# Designing a nanobody against ClpS

The target is the Clp protease protein ClpS from Cytophagia, possibly a single domain of it: MRLSYKEQESVDVLEEVVEEDLCDLVVFNDDVNTFEHVINILMKVCKHSAEQAEQCTLLIHYKGKCTVKHGSFTELRPMCESILDAGITATVM

The starting nanobody, numbered sequentially along its chain like the target: QVQLQESGGGLVQAGGSLTLSCAVSGLYLIYATVGWFRQAPGKEREFVAAIQAILRSTYYTDSVKGRFTISRDNAKNTVFLQMNSLKPEDTAVYYCAAGEMKLRDNVRDPSDYDYWGQGTQVTVSS

All structures and effects here come from comparing computed models, and none is measured.

## Design 1

What happens when p.Tyr31Arg, p.Leu55Met, p.Leu103Trp and p.Arg104Met are made together? In the nanobody's CDR1, Tyr31 touches target Glu36 and Ile39, while Leu55 in CDR2 meets target Phe35, His61 and Tyr62. In CDR3, Arg104 touches target Asp31, and Leu103 lies against target Asn29, Asn33, Phe35 and Val38, its backbone hydrogen-bonding to Asn33 and His61.

Predicted binding is far weaker, and no reliable placement is found. Tryptophan may be too bulky for the leucine's site, but any of the four replacements could contribute. The starting sequence remains the working design.

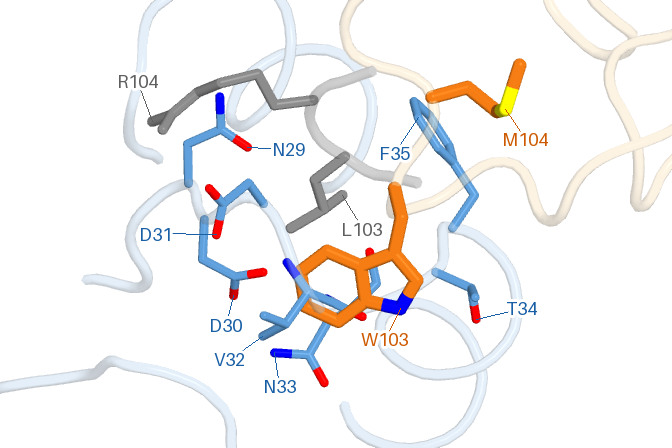
p.Leu103Trp and p.Arg104Met overlaid on the earlier pose near target Asn29 to Phe35, with old side chains gray, new ones orange and target residues blue. These views use one predicted model apiece and draw its polar contacts as dashes; the text follows the consensus of the predictions, so the two can differ.

## Design 2

How does the nanobody take p.Tyr31Ser, p.Ile54Val, p.Leu103Phe and p.Arg104Leu? Three of these positions have just been tested, and the fourth, Ile54 in CDR2, rests against target Phe35 and Glu54.

The modelled interaction gets much weaker, again with no trustworthy arrangement. Two contacting side chains shrink, a ring arrives and a charge disappears, so the cause cannot be singled out. The set is dropped.

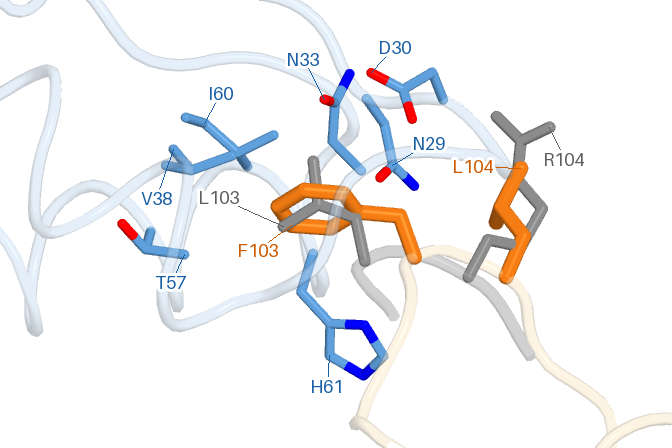
p.Leu103Phe and p.Arg104Leu overlaid on the earlier pose, with target Asn29, Asp30, Asn33, Val38, Ile60 and His61.

## Design 3

What does p.Leu55Phe do alone? The nanobody's leucine sits among three target rings: Phe35, His61 and Tyr62.

This is predicted to be very harmful and is discarded. The nanobody can no longer be positioned with confidence. Aromatic neighbours can welcome another ring, but this spot probably lacks the room or the angle for one.

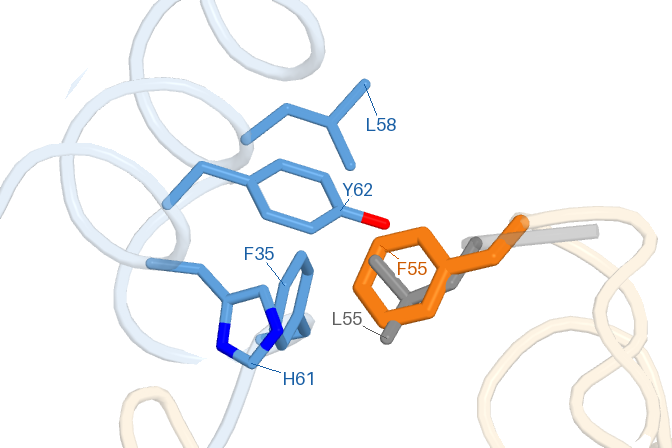
p.Leu55Phe with target Phe35, Leu58, His61 and Tyr62.

## Design 4

Does the hydroxyl of nanobody Tyr31 matter? The replacement p.Tyr31Phe removes it from a side chain that touches target Glu36 and Ile39.

The change is predicted to be harmless, though it brings no gain and is not adopted. Phe31 keeps the contact with Glu36 and loses the one with Ile39. At this stage, the hydroxyl appears dispensable.

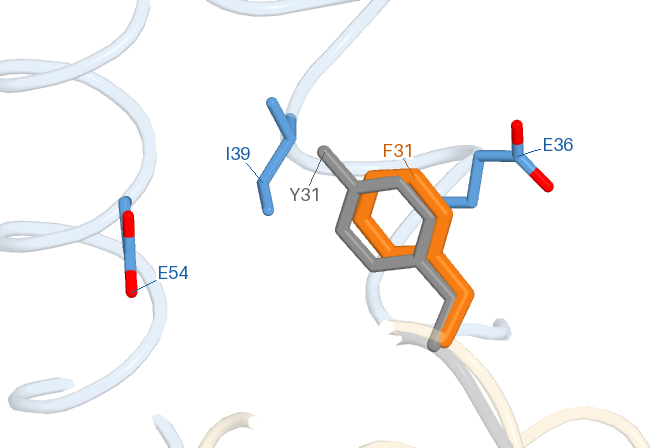
p.Tyr31Phe with target Glu36, Ile39 and Glu54.

## Design 5

What about p.Tyr31His, which puts a smaller, more polar ring where tyrosine meets target Glu36 and Ile39?

Predicted binding is weaker, so tyrosine stays. His31 still reaches both target residues, which leaves the loss unexplained by contacts alone. Taken with the phenylalanine result, it suggests a preference for a larger, more hydrophobic ring.

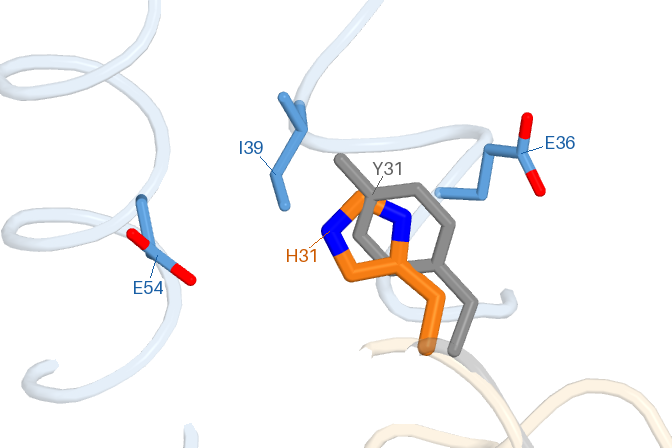
p.Tyr31His with target Glu36, Ile39 and Glu54.

## Design 6

What follows from reversing a charge in CDR3 with p.Glu100Lys? The nanobody's glutamate touches target Thr34 and lies close to target Glu36, which is also negative.

The modelled interaction gets stronger, and this becomes the working design. Lys100 keeps the Thr34 contact and forms a salt bridge with Glu36. One replacement has probably both relieved a repulsion and added an attraction.

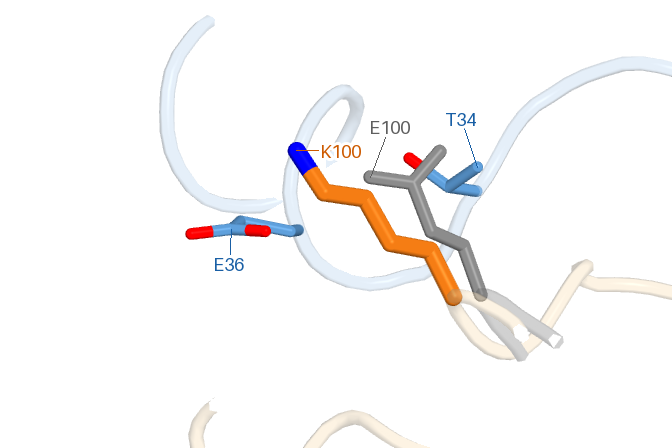
p.Glu100Lys with target Thr34 and Glu36.

## Design 7

How does p.Arg104Phe fare? In the working design, the arginine lies against target Asp30 and Asp31 in a loop.

The replacement is expected to hurt and is left behind. Phe104 touches both aspartates and adds target Asn29, but a wider reach need not mean a better fit. A rigid, nonpolar ring is probably a poor partner for this acidic loop.

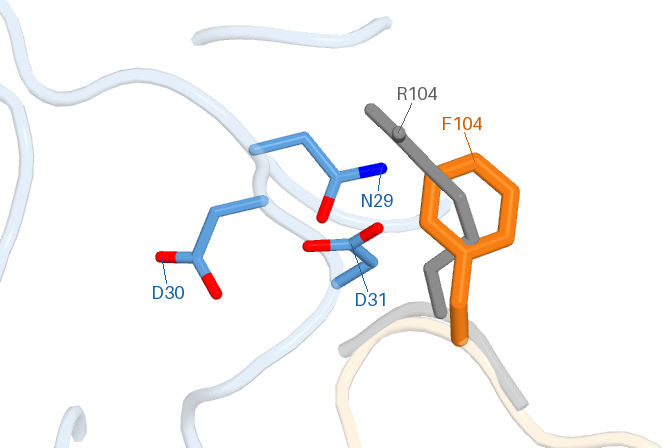
p.Arg104Phe with target Asn29, Asp30 and Asp31.

## Design 8

What comes of combining p.Tyr31Lys, p.Ile54Leu, p.Ser57Thr and p.Leu103Tyr? Nanobody Tyr31 now hydrogen-bonds to target Glu54 as well as touching Glu36 and Ile39. Nanobody Ile54 meets target Phe35, Ser57 in CDR2 has no lasting contact, and Leu103 holds its site beside target Asn33 and Val38.

Predicted binding falls sharply, no dependable complex emerges, and the set is rejected. As in designs 1 and 2, position 31 loses its ring while position 103 gains one, so the two effects cannot be separated.

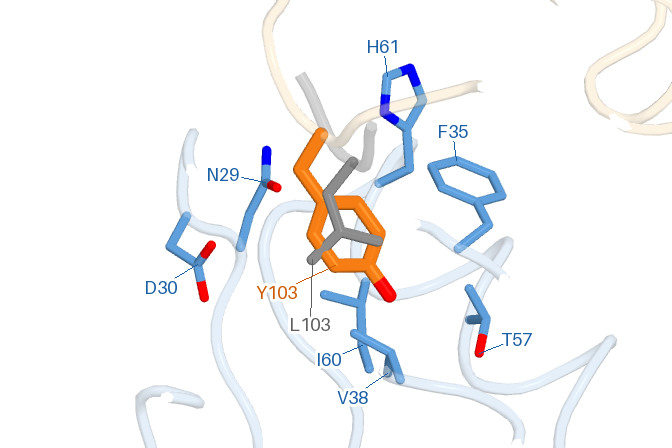
p.Leu103Tyr with target Asn29, Asp30, Phe35, Val38, Ile60 and His61.

## Design 9

Can a polar ring stand in for the arginine beside target Asp30 and Asp31, as in p.Arg104His?

The modelled interaction gets weaker, and arginine is retained. His104 reaches only Asp31. Histidine is shorter and mostly uncharged at neutral pH, and with two rings now faring poorly, the site seems to favor a flexible polar chain.

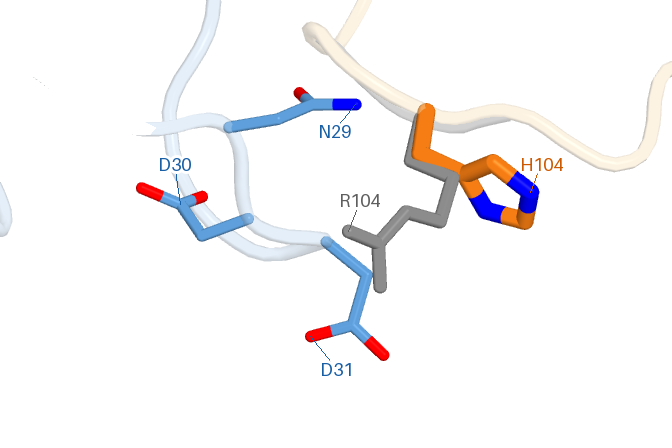
p.Arg104His with target Asn29, Asp30 and Asp31.

## Design 10

What if p.Lys100Gly removes the side chain that touches target Thr34 and pairs with target Glu36?

This is predicted to be harmful, so lysine stays. Gly100 only grazes Thr34, and the salt bridge is gone. Lysine thus seems to offer more than relief from repulsion, although glycine may also loosen the loop.

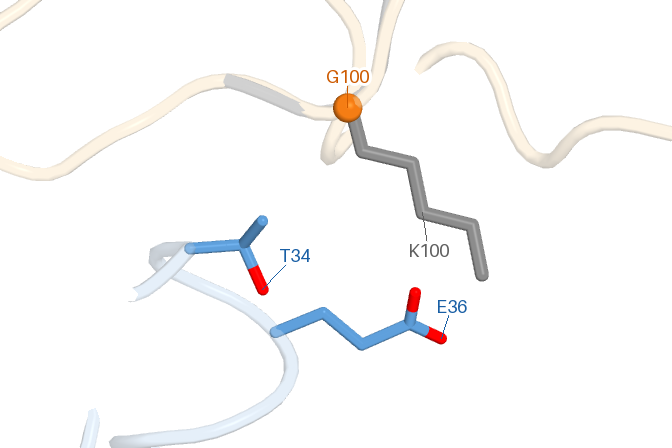
p.Lys100Gly with target Thr34 and Glu36.

## Design 11

How does the site respond to the smaller, polar side chain of p.Leu103Thr? The leucine contacts target Asn29, Asn33, Phe35 and Val38, with backbone hydrogen bonds to Asn33 and His61.

Predicted binding is much weaker, and the replacement is not kept. Thr103 preserves the backbone bonds and adds hydrogen bonds to target Asn29 and the backbone of Asp30. Nanobody Arg104 even gains a salt bridge to target Asp31, while losing touch with Asp30. However, position 103 no longer reaches Val38, and the new polar bonds apparently cannot make up for leucine's hydrophobic fit.

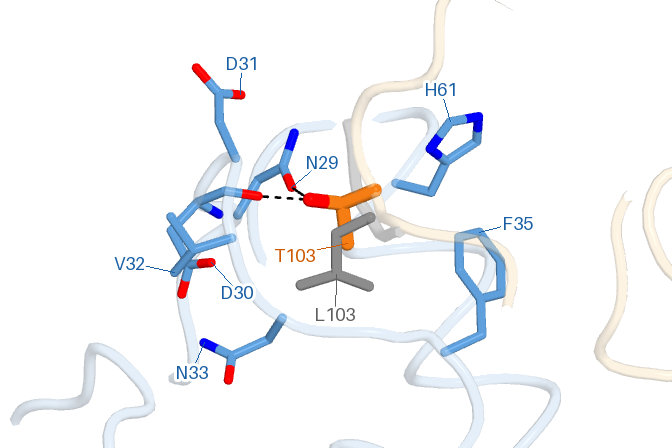
p.Leu103Thr with target Asn29 to Asn33, Phe35 and His61.

## Design 12

What is the joint effect of p.Gly99Ala, p.Met101Leu, p.Arg104Gln and p.Ser111Ala in CDR3? Gly99 and Ser111 have no stable target contact. Met101 touches target Phe35 and shares a backbone hydrogen bond with it, while Arg104 lies against target Asp30 and Asp31.

Predicted binding is essentially unchanged, and the working design stands. Leu101 preserves both interactions with Phe35, Gln104 touches target Asn29 and both aspartates, and neither alanine engages the target. A flexible polar chain may suffice at position 104 here even without a charge, though opposing effects could be cancelling.

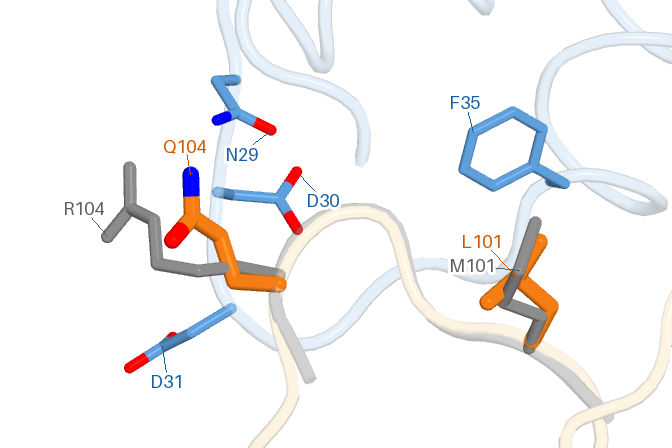
p.Arg104Gln and p.Met101Leu with target Asn29, Asp30, Asp31 and Phe35.

## Design 13

Where do p.Tyr31Asp, p.Ser57Asn, p.Met101Leu and p.Leu103Tyr lead? Nanobody Tyr31 meets target Glu36, Ile39 and Glu54, and Ser57 has no regular partner. Met101 sits on target Phe35, and Leu103 occupies its site by target Val38.

The combination is expected to hurt badly and is abandoned. Its position on the target is uncertain. An aspartate between two target glutamates may be repelled, and tyrosine may crowd position 103, but neither is tested alone.

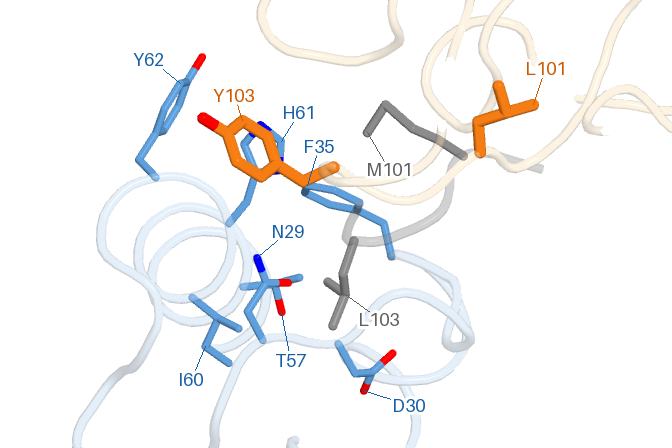
p.Leu103Tyr and p.Met101Leu overlaid on the earlier pose, with target Asn29, Asp30, Phe35, Ile60, His61 and Tyr62.

## Design 14

What does p.Gln52Glu do at a CDR2 position that has no consistent contact with the target?

It is predicted to be helpful and joins Lys100 in the working design. Glu52 hydrogen-bonds to target His61 and Tyr62 and rests against the tyrosine. A carboxylate accepts hydrogen bonds well, which probably suits these two donors.

The surrounding contacts shift too. Nanobody Ile54 and Leu55 now reach target Leu58, and Leu55 leaves target Phe35 and His61. Target Phe35 also loses nanobody Leu103 and gains Tyr31, so some of the benefit may come from this resettling.

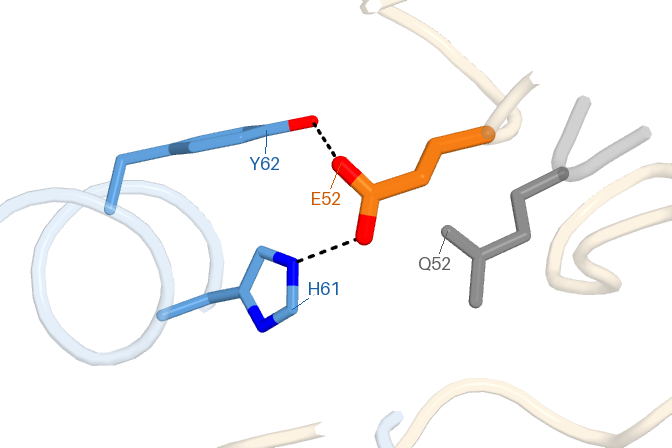
p.Gln52Glu with target His61 and Tyr62.

## Design 15

How does p.Leu103Asn fare, keeping roughly the same shape with a polar tip? The leucine now touches target Asn29, Asp30, Asn33, Val38 and Ile60, and still makes both backbone hydrogen bonds.

The modelled interaction gets far weaker, with no convincing placement, so leucine remains. Together with threonine, this suggests that the site needs a hydrophobic side chain, despite the polar residues around it.

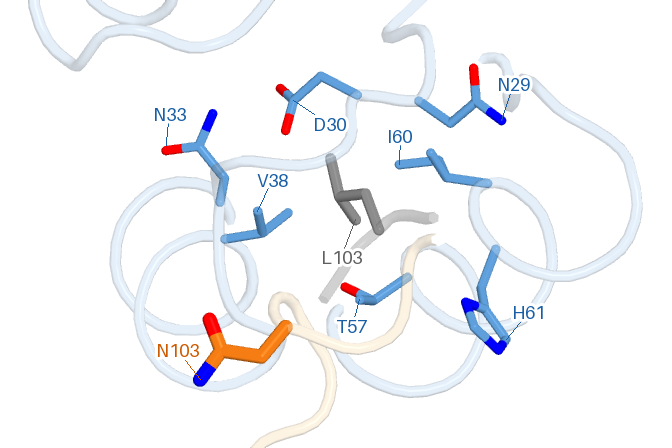
p.Leu103Asn overlaid on the earlier pose, with target Asn29, Asp30, Asn33, Val38, Ile60 and His61.

## Design 16

What happens when p.Ser57Lys accompanies p.Gly99Ala, p.Met101Leu and p.Arg104Gln? Nanobody Ser57 now hydrogen-bonds to target Tyr62, Gly99 still has no partner, and Met101 touches target Phe35 and His61. Arg104 lies along target Asn29, Asp30 and Asp31, hydrogen-bonding to Asn29 and, backbone to backbone, to Asp30.

Predicted binding is far weaker, the arrangement is unreliable, and none of the four is carried forward. Three were tolerated in design 12, but that does not convict the lysine. Met101 and Arg104 have since acquired more interactions and may be harder to replace.

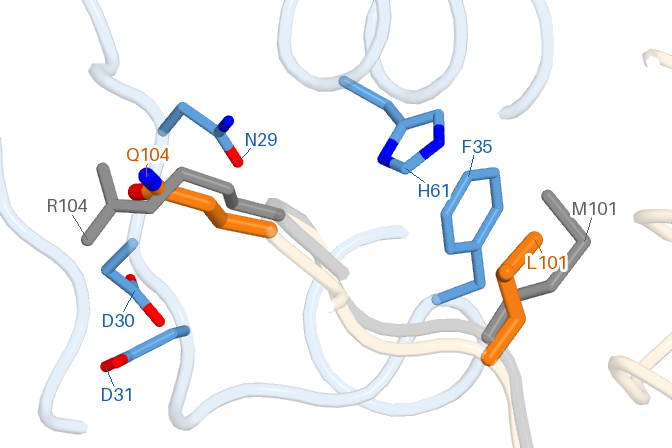
p.Arg104Gln and p.Met101Leu with target Asn29, Asp30, Asp31, Phe35 and His61.

## Design 17

What does a ring bring to CDR3 in p.Asp105Tyr, where the aspartate touches target His61?

The replacement is predicted to be very harmful and is set aside. Tyr105 still touches His61, and nanobody Leu103 regains target Phe35. Over in CDR1, however, Tyr31 loses Phe35 and all contact with target Glu54, including its hydrogen bond. The added bulk may tilt the nanobody, or the aspartate may help shape its loop.

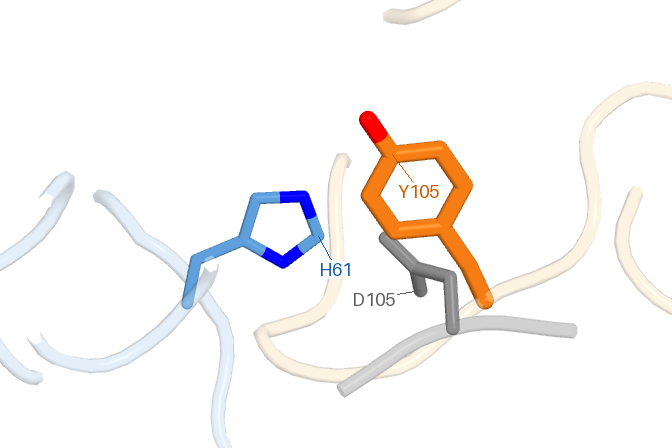
p.Asp105Tyr with target His61.

## Design 18

How do p.Ile30Arg and p.Thr33Ile in CDR1 combine with p.Arg56Gly and p.Ser57Lys in CDR2? Of the four original residues, only Ser57 steadily engages the target, touching and hydrogen-bonding to Tyr62.

Predicted binding is stronger, and all four enter the working design. Arg30 forms a salt bridge with target Glu54, while Lys57 lies against Tyr62 without the hydrogen bond. Ile33 and Gly56 make no lasting contact. Nanobody Ile54 loses target Phe35, and nanobody Lys102 loses target Thr34.

The salt bridge is a plausible source of the gain, but it is not tested separately. Lys57 is evidently acceptable in this company.

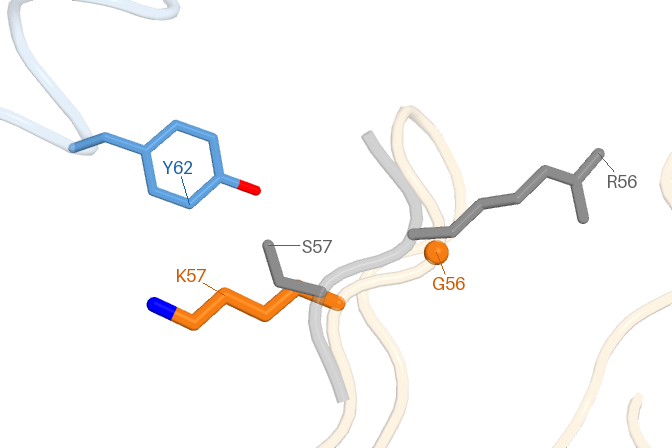
p.Ser57Lys and p.Arg56Gly with target Tyr62.

## What the predictions favor for ClpS

Design 18 is the best overall, with a confidently modelled interface and far stronger predicted binding than the start. It carries p.Ile30Arg, p.Thr33Ile, p.Gln52Glu, p.Arg56Gly, p.Ser57Lys and p.Glu100Lys.

Its sequence is: QVQLQESGGGLVQAGGSLTLSCAVSGLYLRYAIVGWFRQAPGKEREFVAAIEAILGKTYYTDSVKGRFTISRDNAKNTVFLQMNSLKPEDTAVYYCAAGKMKLRDNVRDPSDYDYWGQGTQVTVSS

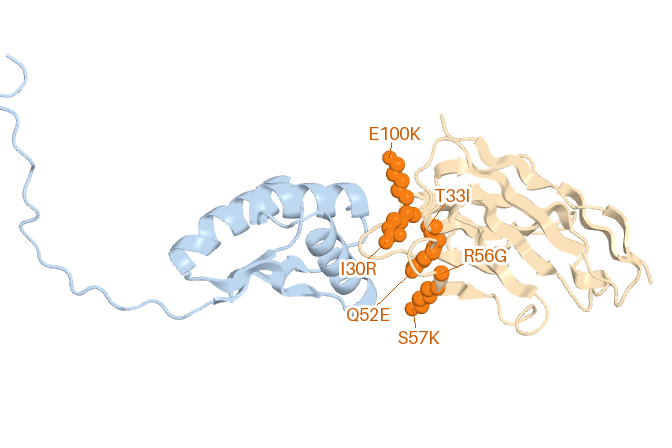
The whole final complex, with the target pale blue, the nanobody pale orange and side chains that differ from the start as orange spheres.

The predictions favor a CDR3 that hydrogen-bonds to the target backbone at Asp30, Asn33 and Phe35. At its centre, Leu103 supplies a medium-sized hydrophobic side chain against target Val38 and Ile60, flanked by Met101 on target Phe35 and a flexible polar Arg104 along the acidic loop.

Around this core, the models prefer complementary charges and hydrogen-bond partners. Lysine suits position 100 near target Glu36, although its salt bridge is absent from the final model. Glu52 serves target His61 and Tyr62, and Arg30 pairs with target Glu54. Position 31 favors a large aromatic ring, while aliphatic side chains at nanobody positions 54 and 55 cover target Leu58.

The predictions argue against polar side chains at nanobody position 103, an acid or glycine at 100, histidine at 31, and the rings tried at 55, 104 and 105. Rings at 103 are also suspect, though they appear only alongside other replacements.